# Fitting a nanobody to the polar loops of an IPT/TIG protein

A surface rich in serine, threonine, aspartate and glutamine is an awkward thing to bind. Water already satisfies its polar groups, so a binder must replace the hydrogen bonds it displaces while making use of whatever nonpolar surface is available. That is the problem at this site, formed mostly by loops, on an IPT/TIG domain-containing protein from Roseateles.

Target sequence: MPNTYYVQAQVDTPTGQIAVANYYIDKKCSQPATLPLSVALSAGACTIIQATDSTLTLVGAVFKTIGGVPVLTSNNFYPASQGSVSISMPTDDMVTKGVVLLFSDPLQVSALYPTSDPQITNET

Starting nanobody: QVQLVESGGGLVQPGGSLRLSCVASGFASLGLSIEFMGWFRQAPGKEREGLSLIATGPSGATSYSDSVKGRFTISRDNAKNTVYLQMNSLKPEDTAVYYCVAGPAVDDLDQAYWGQGTQVTVSS

The predicted pose of the binder on its target:
């Protein structure tokens, strides 16, 4: 069970306003990941790395709790660093986090493209 | 010994068309990977402006700035390490030096390689 996944995203053609993302277990994006993304309970985080075969840039992630009362805190944004974002996961409880990845187009500086996924779960 | 060589620039009337080409060489012998190619331009007294990017992997993803979307088309020939820019419906404001760019990541232009530039002049 990997603790790191790779994302390849492009702007959704019908709307032009969101990103459509595909997830992989390998850097070359040849082996698709199964959704929801899973990490080991002991991992403590799920790392998502943008694929280099893309014209979009991963900027960060925001999350919300699935299956409970949605509680937005003042700091639910995970900024990306060098095309990578790590989403914290507890090590003492199994949860599912609904995540929205945010992408930018380097040539469209005023636009951000959110994804509709992924859900991330930790398991034994 | 990495080189990017542009060609196809010149003088054209408003409403006309030009096709730019850029050939990249020296990457394989240095063990370097190119994950994107693209085009930028710089007019006198203005900052360098990104125009179009293309991913070199299987996705074939492209992006365009708003200033050229619908008029310019980027394409590539990976067997020849070549990128093209088809420029249609040219306007006087398209007058600039056009630079080819290639590199390992769209979000790290400090690691990118640049051509010497080719002049495009749109004037009656």
């Amino acid at each position: 069970m990997p603790n790191t996944y790779y994302v390849q995203a492009q702007v959704d053609t019908p709307t032009g306003q969101i990103a459509v993302a595909n997830y992989y277990i390998d850097k070359k994006c040849s082996q698709p990941a199964t959704l929801p993304l899973s990490v080991a309970l002991s991992a403590g985080a799920c790392t998502i790395i943008q694929a280099t075969d893309s014209t979009l840039t991963l900027v960060g992630a925001v999350f919300k709790t699935i299956g409970g009362v949605p509680v937005l805190t003042s700091n639910n944004f995970y900024p990306a660093s060098q095309g990578s974002v790590s989403i914290s996961m507890p090590t003492d409880d199994m949860v599912t986090k609904g995540v929205v990845l945010l992408f930018s187009d380097p040539l469209q500086v005023s636009a951000l493209y959110p994804t509709s996924d992924p859900q991330i779960t930790n398991e034994t | 010994q990495v080189q990017l060589v542009e060609s196809g620039g010149g003088l054209v009337q408003p409403g006309g068309s030009l096709r730019l080409s850029c050939v990249a060489s020296g990457f394989a012998s240095l063990g370097l990977s190119i994950e994107f190619m693209g085009w930028f331009r710089q007019a006198p007294g203005k900052e360098r402006e990104g125009l179009s990017l293309i991913a070199t992997g299987p996705s074939g993803a492209t992006s365009y700035s708003d200033s050229v979307k619908g008029r310019f088309t980027i394409s590539r020939d990976n067997a020849k390490n070549t990128v093209y820019l088809q420029m249609n419906s040219l306007k006087p404001e398209d007058t600039a030096v056009y630079y080819c760019v290639a590199g390992p990541a769209v979000d790290d232009l400090d690691q990118a390689y640049w051509g010497q530039g080719t002049q495009v002049t749109v004037s009656s």

All structures and binding changes here come from a computational model, and none is measured. Residues are numbered sequentially along each chain, not by an antibody scheme.

At the start, the nanobody's CDR2 loop hydrogen-bonds to target D53 through G57 and S59, rests A55 on target S54, and sets L53 against target P106 and L107. CDR1 reaches target T52, while CDR3 meets target T55, T57 and P106. In the framework, S63 hydrogen-bonds to target D105, and Y64 and D66 to target Q108. Each variant is built on the running best and compared with it.

## A105S

Binder A105, in CDR3, has no lasting contact with the target. In the model, the interaction made by the A105S variant gains strength over the starting design, and the mutation is carried forward.

The serine finds no steady partner on the target either, so the contacts do not explain the gain.

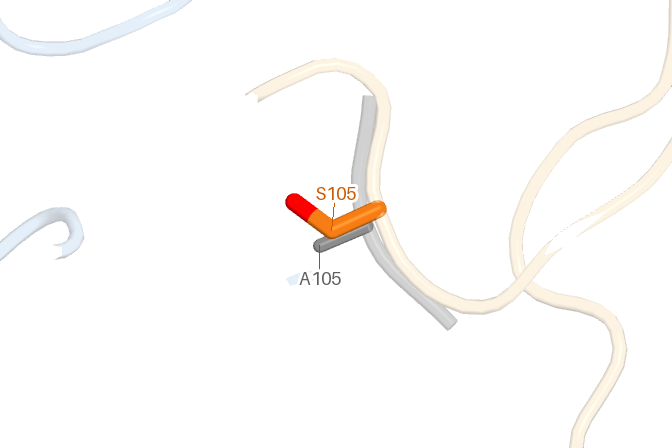
Close-up of A105S, in a scheme that shows old side chains in gray, new ones in orange and target residues in blue, though none is near enough to appear here. In every panel, a dashed line is a polar contact in that particular model; a bond that most other predictions lack is treated as absent in the text.

## T62N

In CDR2, T62 only grazes target T55. The T62N variant's affinity is estimated to be lower than that of the running best, so threonine stays.

Asparagine grazes the same residue. Threonine's branched shape may suit the local backbone better, but the contacts offer no clear reason.

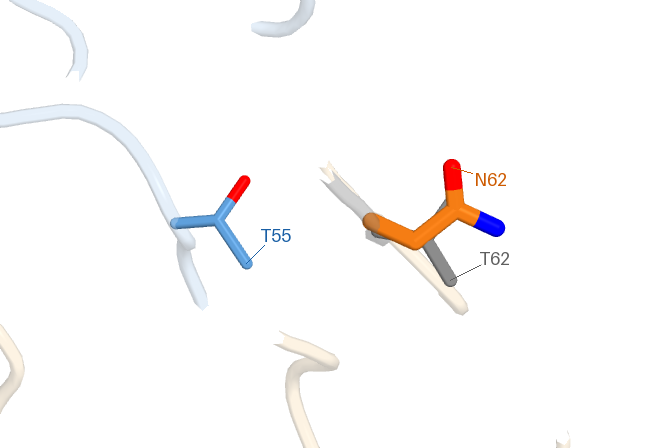
T62N beside target T55.

## S59N

S59, also in CDR2, hydrogen-bonds through both its backbone and its hydroxyl to target D53. For the S59N variant, the interface is predicted to bind far worse, and the mutation is dropped.

The model can no longer place the nanobody reliably, so there are no new contacts to read. A longer amide probably cannot reproduce the close geometry of serine's hydroxyl.

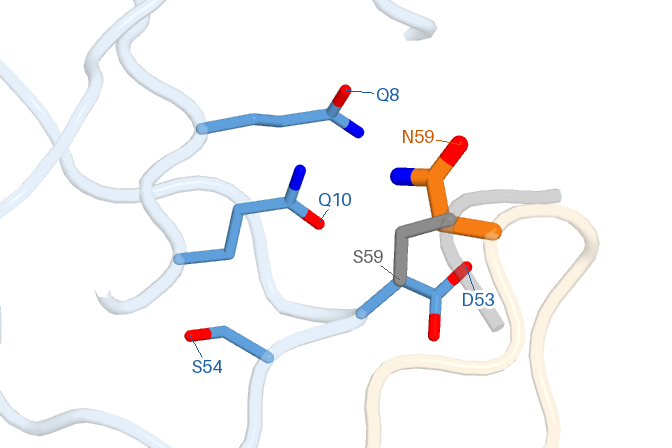
S59N with target Q8, Q10, D53 and S54.

## A61T

CDR2's A61 lightly brushes target Q10 and T55. The computation places A61T below the running best, which keeps its alanine.

Threonine does settle against target Q10. That contact may not repay the cost of crowding the loop or partly burying a hydroxyl: touching more of the target is not automatically a gain.

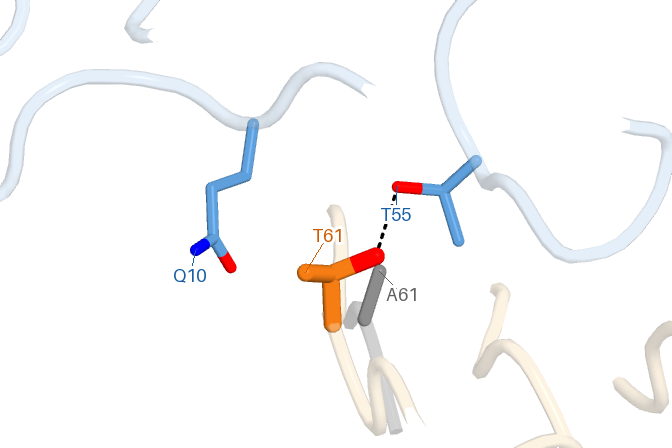
A61T with target Q10 and T55.

## G60S

G60 in CDR2 makes only glancing contact with target D53. With G60S, predicted binding gets much worse, and glycine is retained.

No dependable bound structure emerges. Glycine allows backbone angles that other residues resist, so serine may distort the loop that presents neighboring S59 to the target.

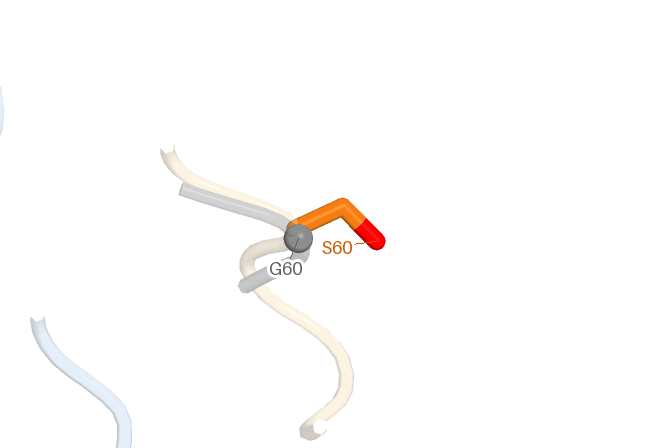
G60S, with no target residue close enough to draw.

## D107A

In the running best, CDR3's D107 lies against target T57 and hydrogen-bonds to it. The modelled interaction gains strength with D107A, which joins A105S in the running best.

Alanine keeps the packing without the hydrogen bond, and binder V106 loses its contact with target P106. A plausible reading is that stripping water from the charged aspartate costs more than its hydrogen bond returns.

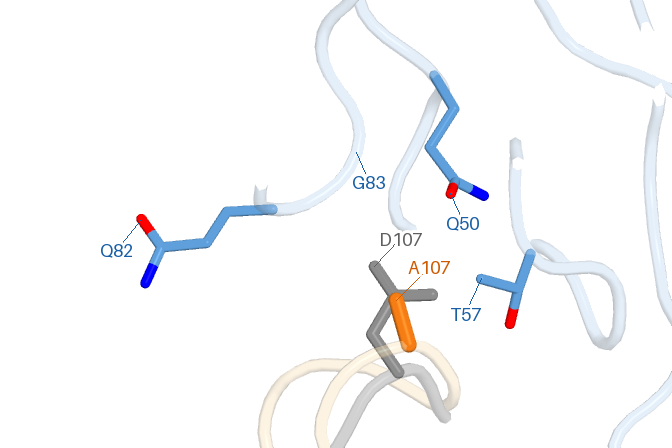
D107A among target Q50, T57, Q82 and G83.

## E35N

E35 in CDR1 both presses against target T52 and hydrogen-bonds to it. The E35N variant's affinity is estimated to be close to that of the running best, which remains unchanged.

The shorter, neutral asparagine still touches target T52 but loses the bond, suggesting that this bond brings little net benefit.

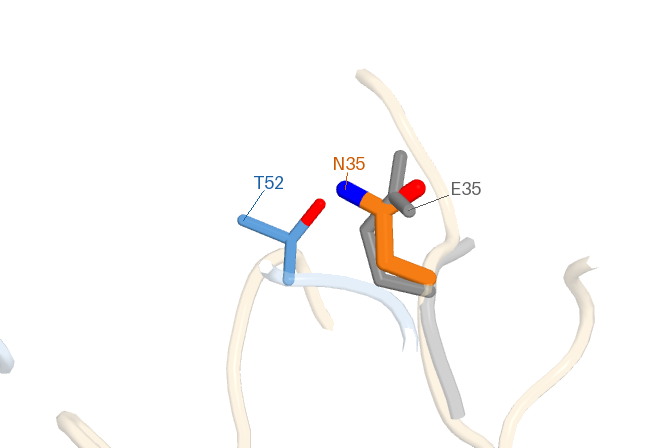
E35N next to target T52.

## G57A

The backbone of G57, in CDR2, hydrogen-bonds to target D53. The G57A interface is predicted to bind far worse, so the mutation is set aside.

Alanine only skims target D53, and binder S59 also loses a hydrogen bond to that aspartate. One added methyl group seems enough to shift the loop out of alignment.

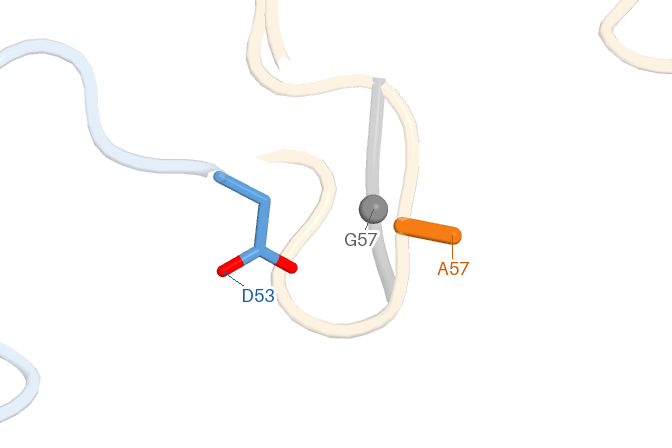
G57A next to target D53.

## G57Q/A107N

This variant changes G57 in CDR2, whose backbone bonds to target D53, and A107 in CDR3, which rests on target T57. The model places G57Q/A107N far below the running best, and neither mutation is kept.

N107 stays against target T57 and adds a hydrogen bond to target Q50, while binder L53 and V106 gain packing on target T55 and S54, respectively. But Q57 loses the backbone bond to target D53, and S59 again gives up a bond there. The resemblance to G57A points to the missing glycine, although the effect of A107N cannot be separated.

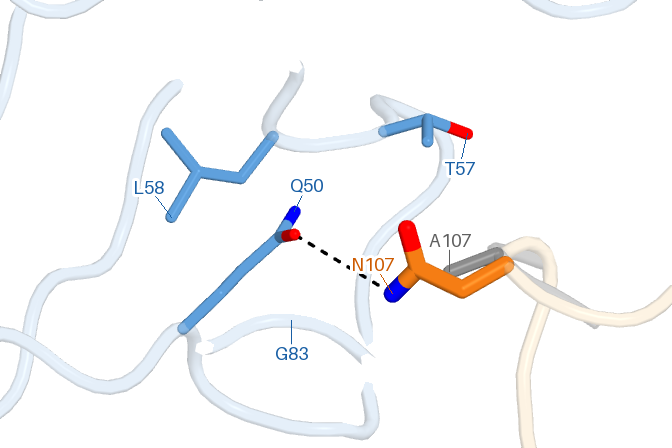
The A107N mutation of this pair, with target Q50, T57, L58 and G83.

## L109F

L109 in CDR3 just reaches target P106. With L109F, predicted binding stays about where it was, and leucine remains.

Phenylalanine makes fuller contact with the proline. Aromatic faces often pair well with proline rings, but this one brings no clear advantage.

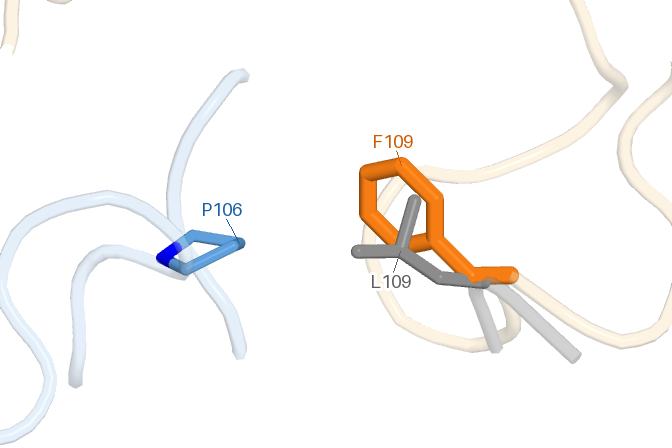
L109F beside target P106.

## E35L

Here leucine replaces CDR1's E35, with its packing and hydrogen bond to target T52. The modelled interaction roughly keeps the strength of the running best, so E35L is not adopted.

Leucine preserves the packing alone. Since charged, polar and nonpolar side chains fare alike, contact with target T52 appears to matter more than the chemistry that supplies it.

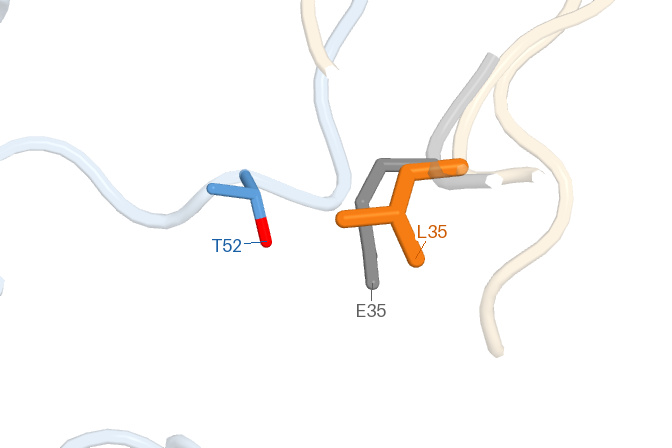
E35L next to target T52.

## T62Q/P104L

T62 in CDR2 and P104 in CDR3 sit at the fringe, brushing target T55 and T52, respectively. The T62Q/P104L variant's affinity is estimated to be near that of the running best, and neither mutation goes forward.

Both new side chains remain marginal contacts, which may be why little changes. Binder V106 regains its packing against target P106 without evident benefit.

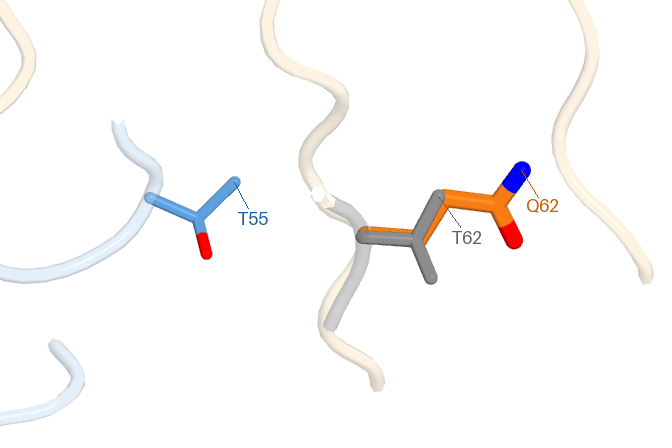
The T62Q mutation of this pair, with target T55.

## V106Y

V106 in CDR3 nestles against target T55 and L56. For the V106Y variant, the interface is predicted to bind worse, and valine stays.

Tyrosine hydrogen-bonds to the backbone of target S54 and lies against S54 and T55. However, it leaves target L56, and binder A107 comes away from target T57. The large ring probably displaces CDR3 from a fit that compact valine allows.

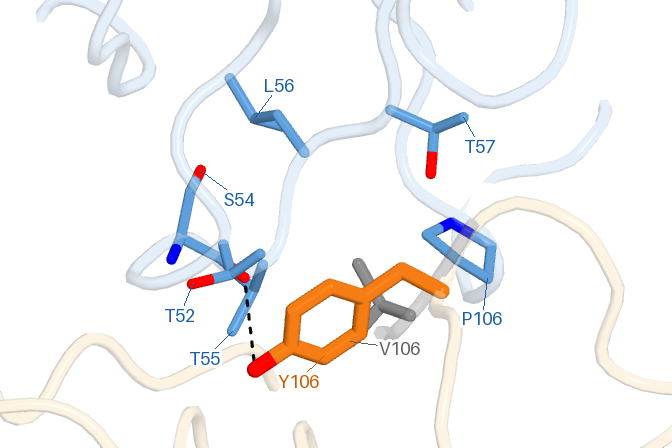
V106Y with target T52, S54, T55, L56, T57 and P106.

## E35N/L109W

This pair changes CDR1's E35, bonded to and resting on target T52, and CDR3's L109, at the edge of target P106. The computation places E35N/L109W above the running best, and both mutations are carried forward.

N35 keeps only the packing on target T52, W109 lies against target P106, and binder A107 loses its contact with target T57. Because E35N alone is about neutral on the same background, tryptophan is the likely source of the gain, though it is never tested without N35. Its broad ring may cover the proline better than leucine or phenylalanine can.

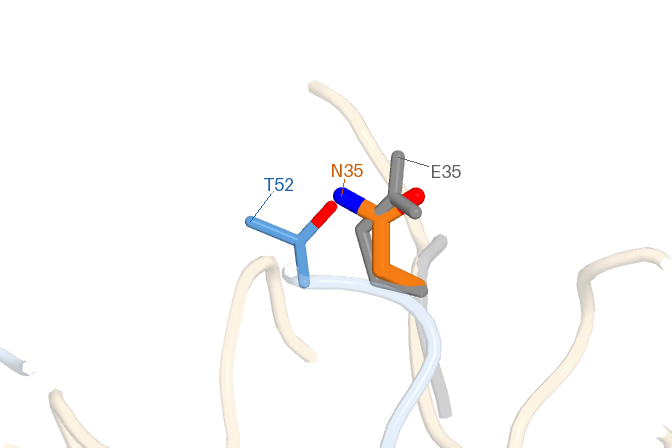
The E35N mutation of this pair, with target T52.

## T62Q

CDR2's T62, still only grazing target T55, now becomes glutamine on its own. With T62Q, predicted binding stays about where it was, so the running best keeps threonine.

Glutamine's contact is just as faint, and new packing between binder D108 and target Q82 makes no clear difference. The contacts do not show why glutamine is tolerated here when asparagine is not.

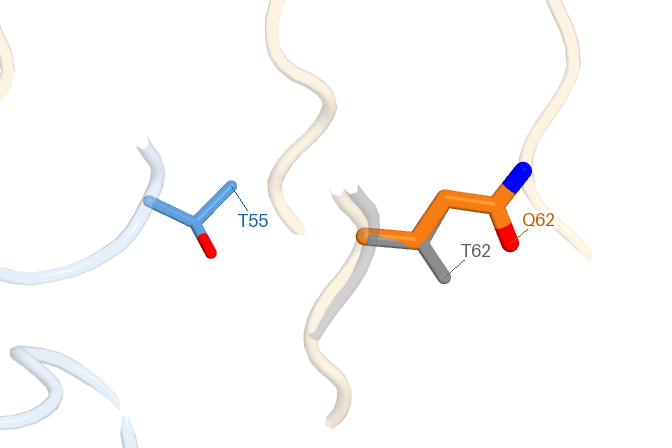
T62Q beside target T55.

## The resulting design

The best design overall is E35N/A105S/D107A/L109W. It is predicted to bind far better than the start, and its interface is modelled with confidence.

Final sequence: QVQLVESGGGLVQPGGSLRLSCVASGFASLGLSINFMGWFRQAPGKEREGLSLIATGPSGATSYSDSVKGRFTISRDNAKNTVYLQMNSLKPEDTAVYYCVAGPSVADWDQAYWGQGTQVTVSS

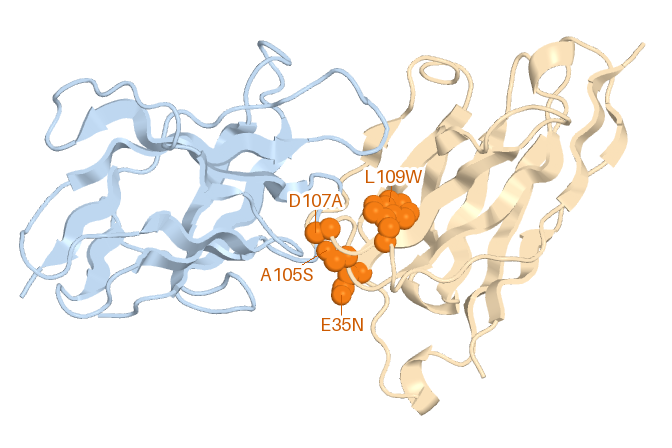
The whole final complex, with the target in pale blue, the binder in pale orange and the side chains that differ from the start as orange spheres.

## What this target wants from a binder

Above all, the predictions favor a CDR2 of small residues around target D53: glycine at binder positions 57 and 60, and serine at 59. Binder L53 and A55 add packing, and framework S63, Y64 and D66 hydrogen-bond to target D105 and Q108, though no variant tests these positions.

In CDR3, the predictions favor compact valine at 106 against target T55 and L56, alanine over aspartate at 107, and tryptophan at 109 against target P106, at least alongside N35. They also prefer serine to alanine at 105, for reasons the contacts leave open. Binder position 35 is permissive, with glutamate, asparagine and leucine all reaching target T52.

The model argues against enlarging binder residues 57, 59, 60 or 61, and against asparagine at 62 or tyrosine at 106. Even on this polar surface, a new hydrogen bond is not expected to pay if it disturbs the fit of the loops.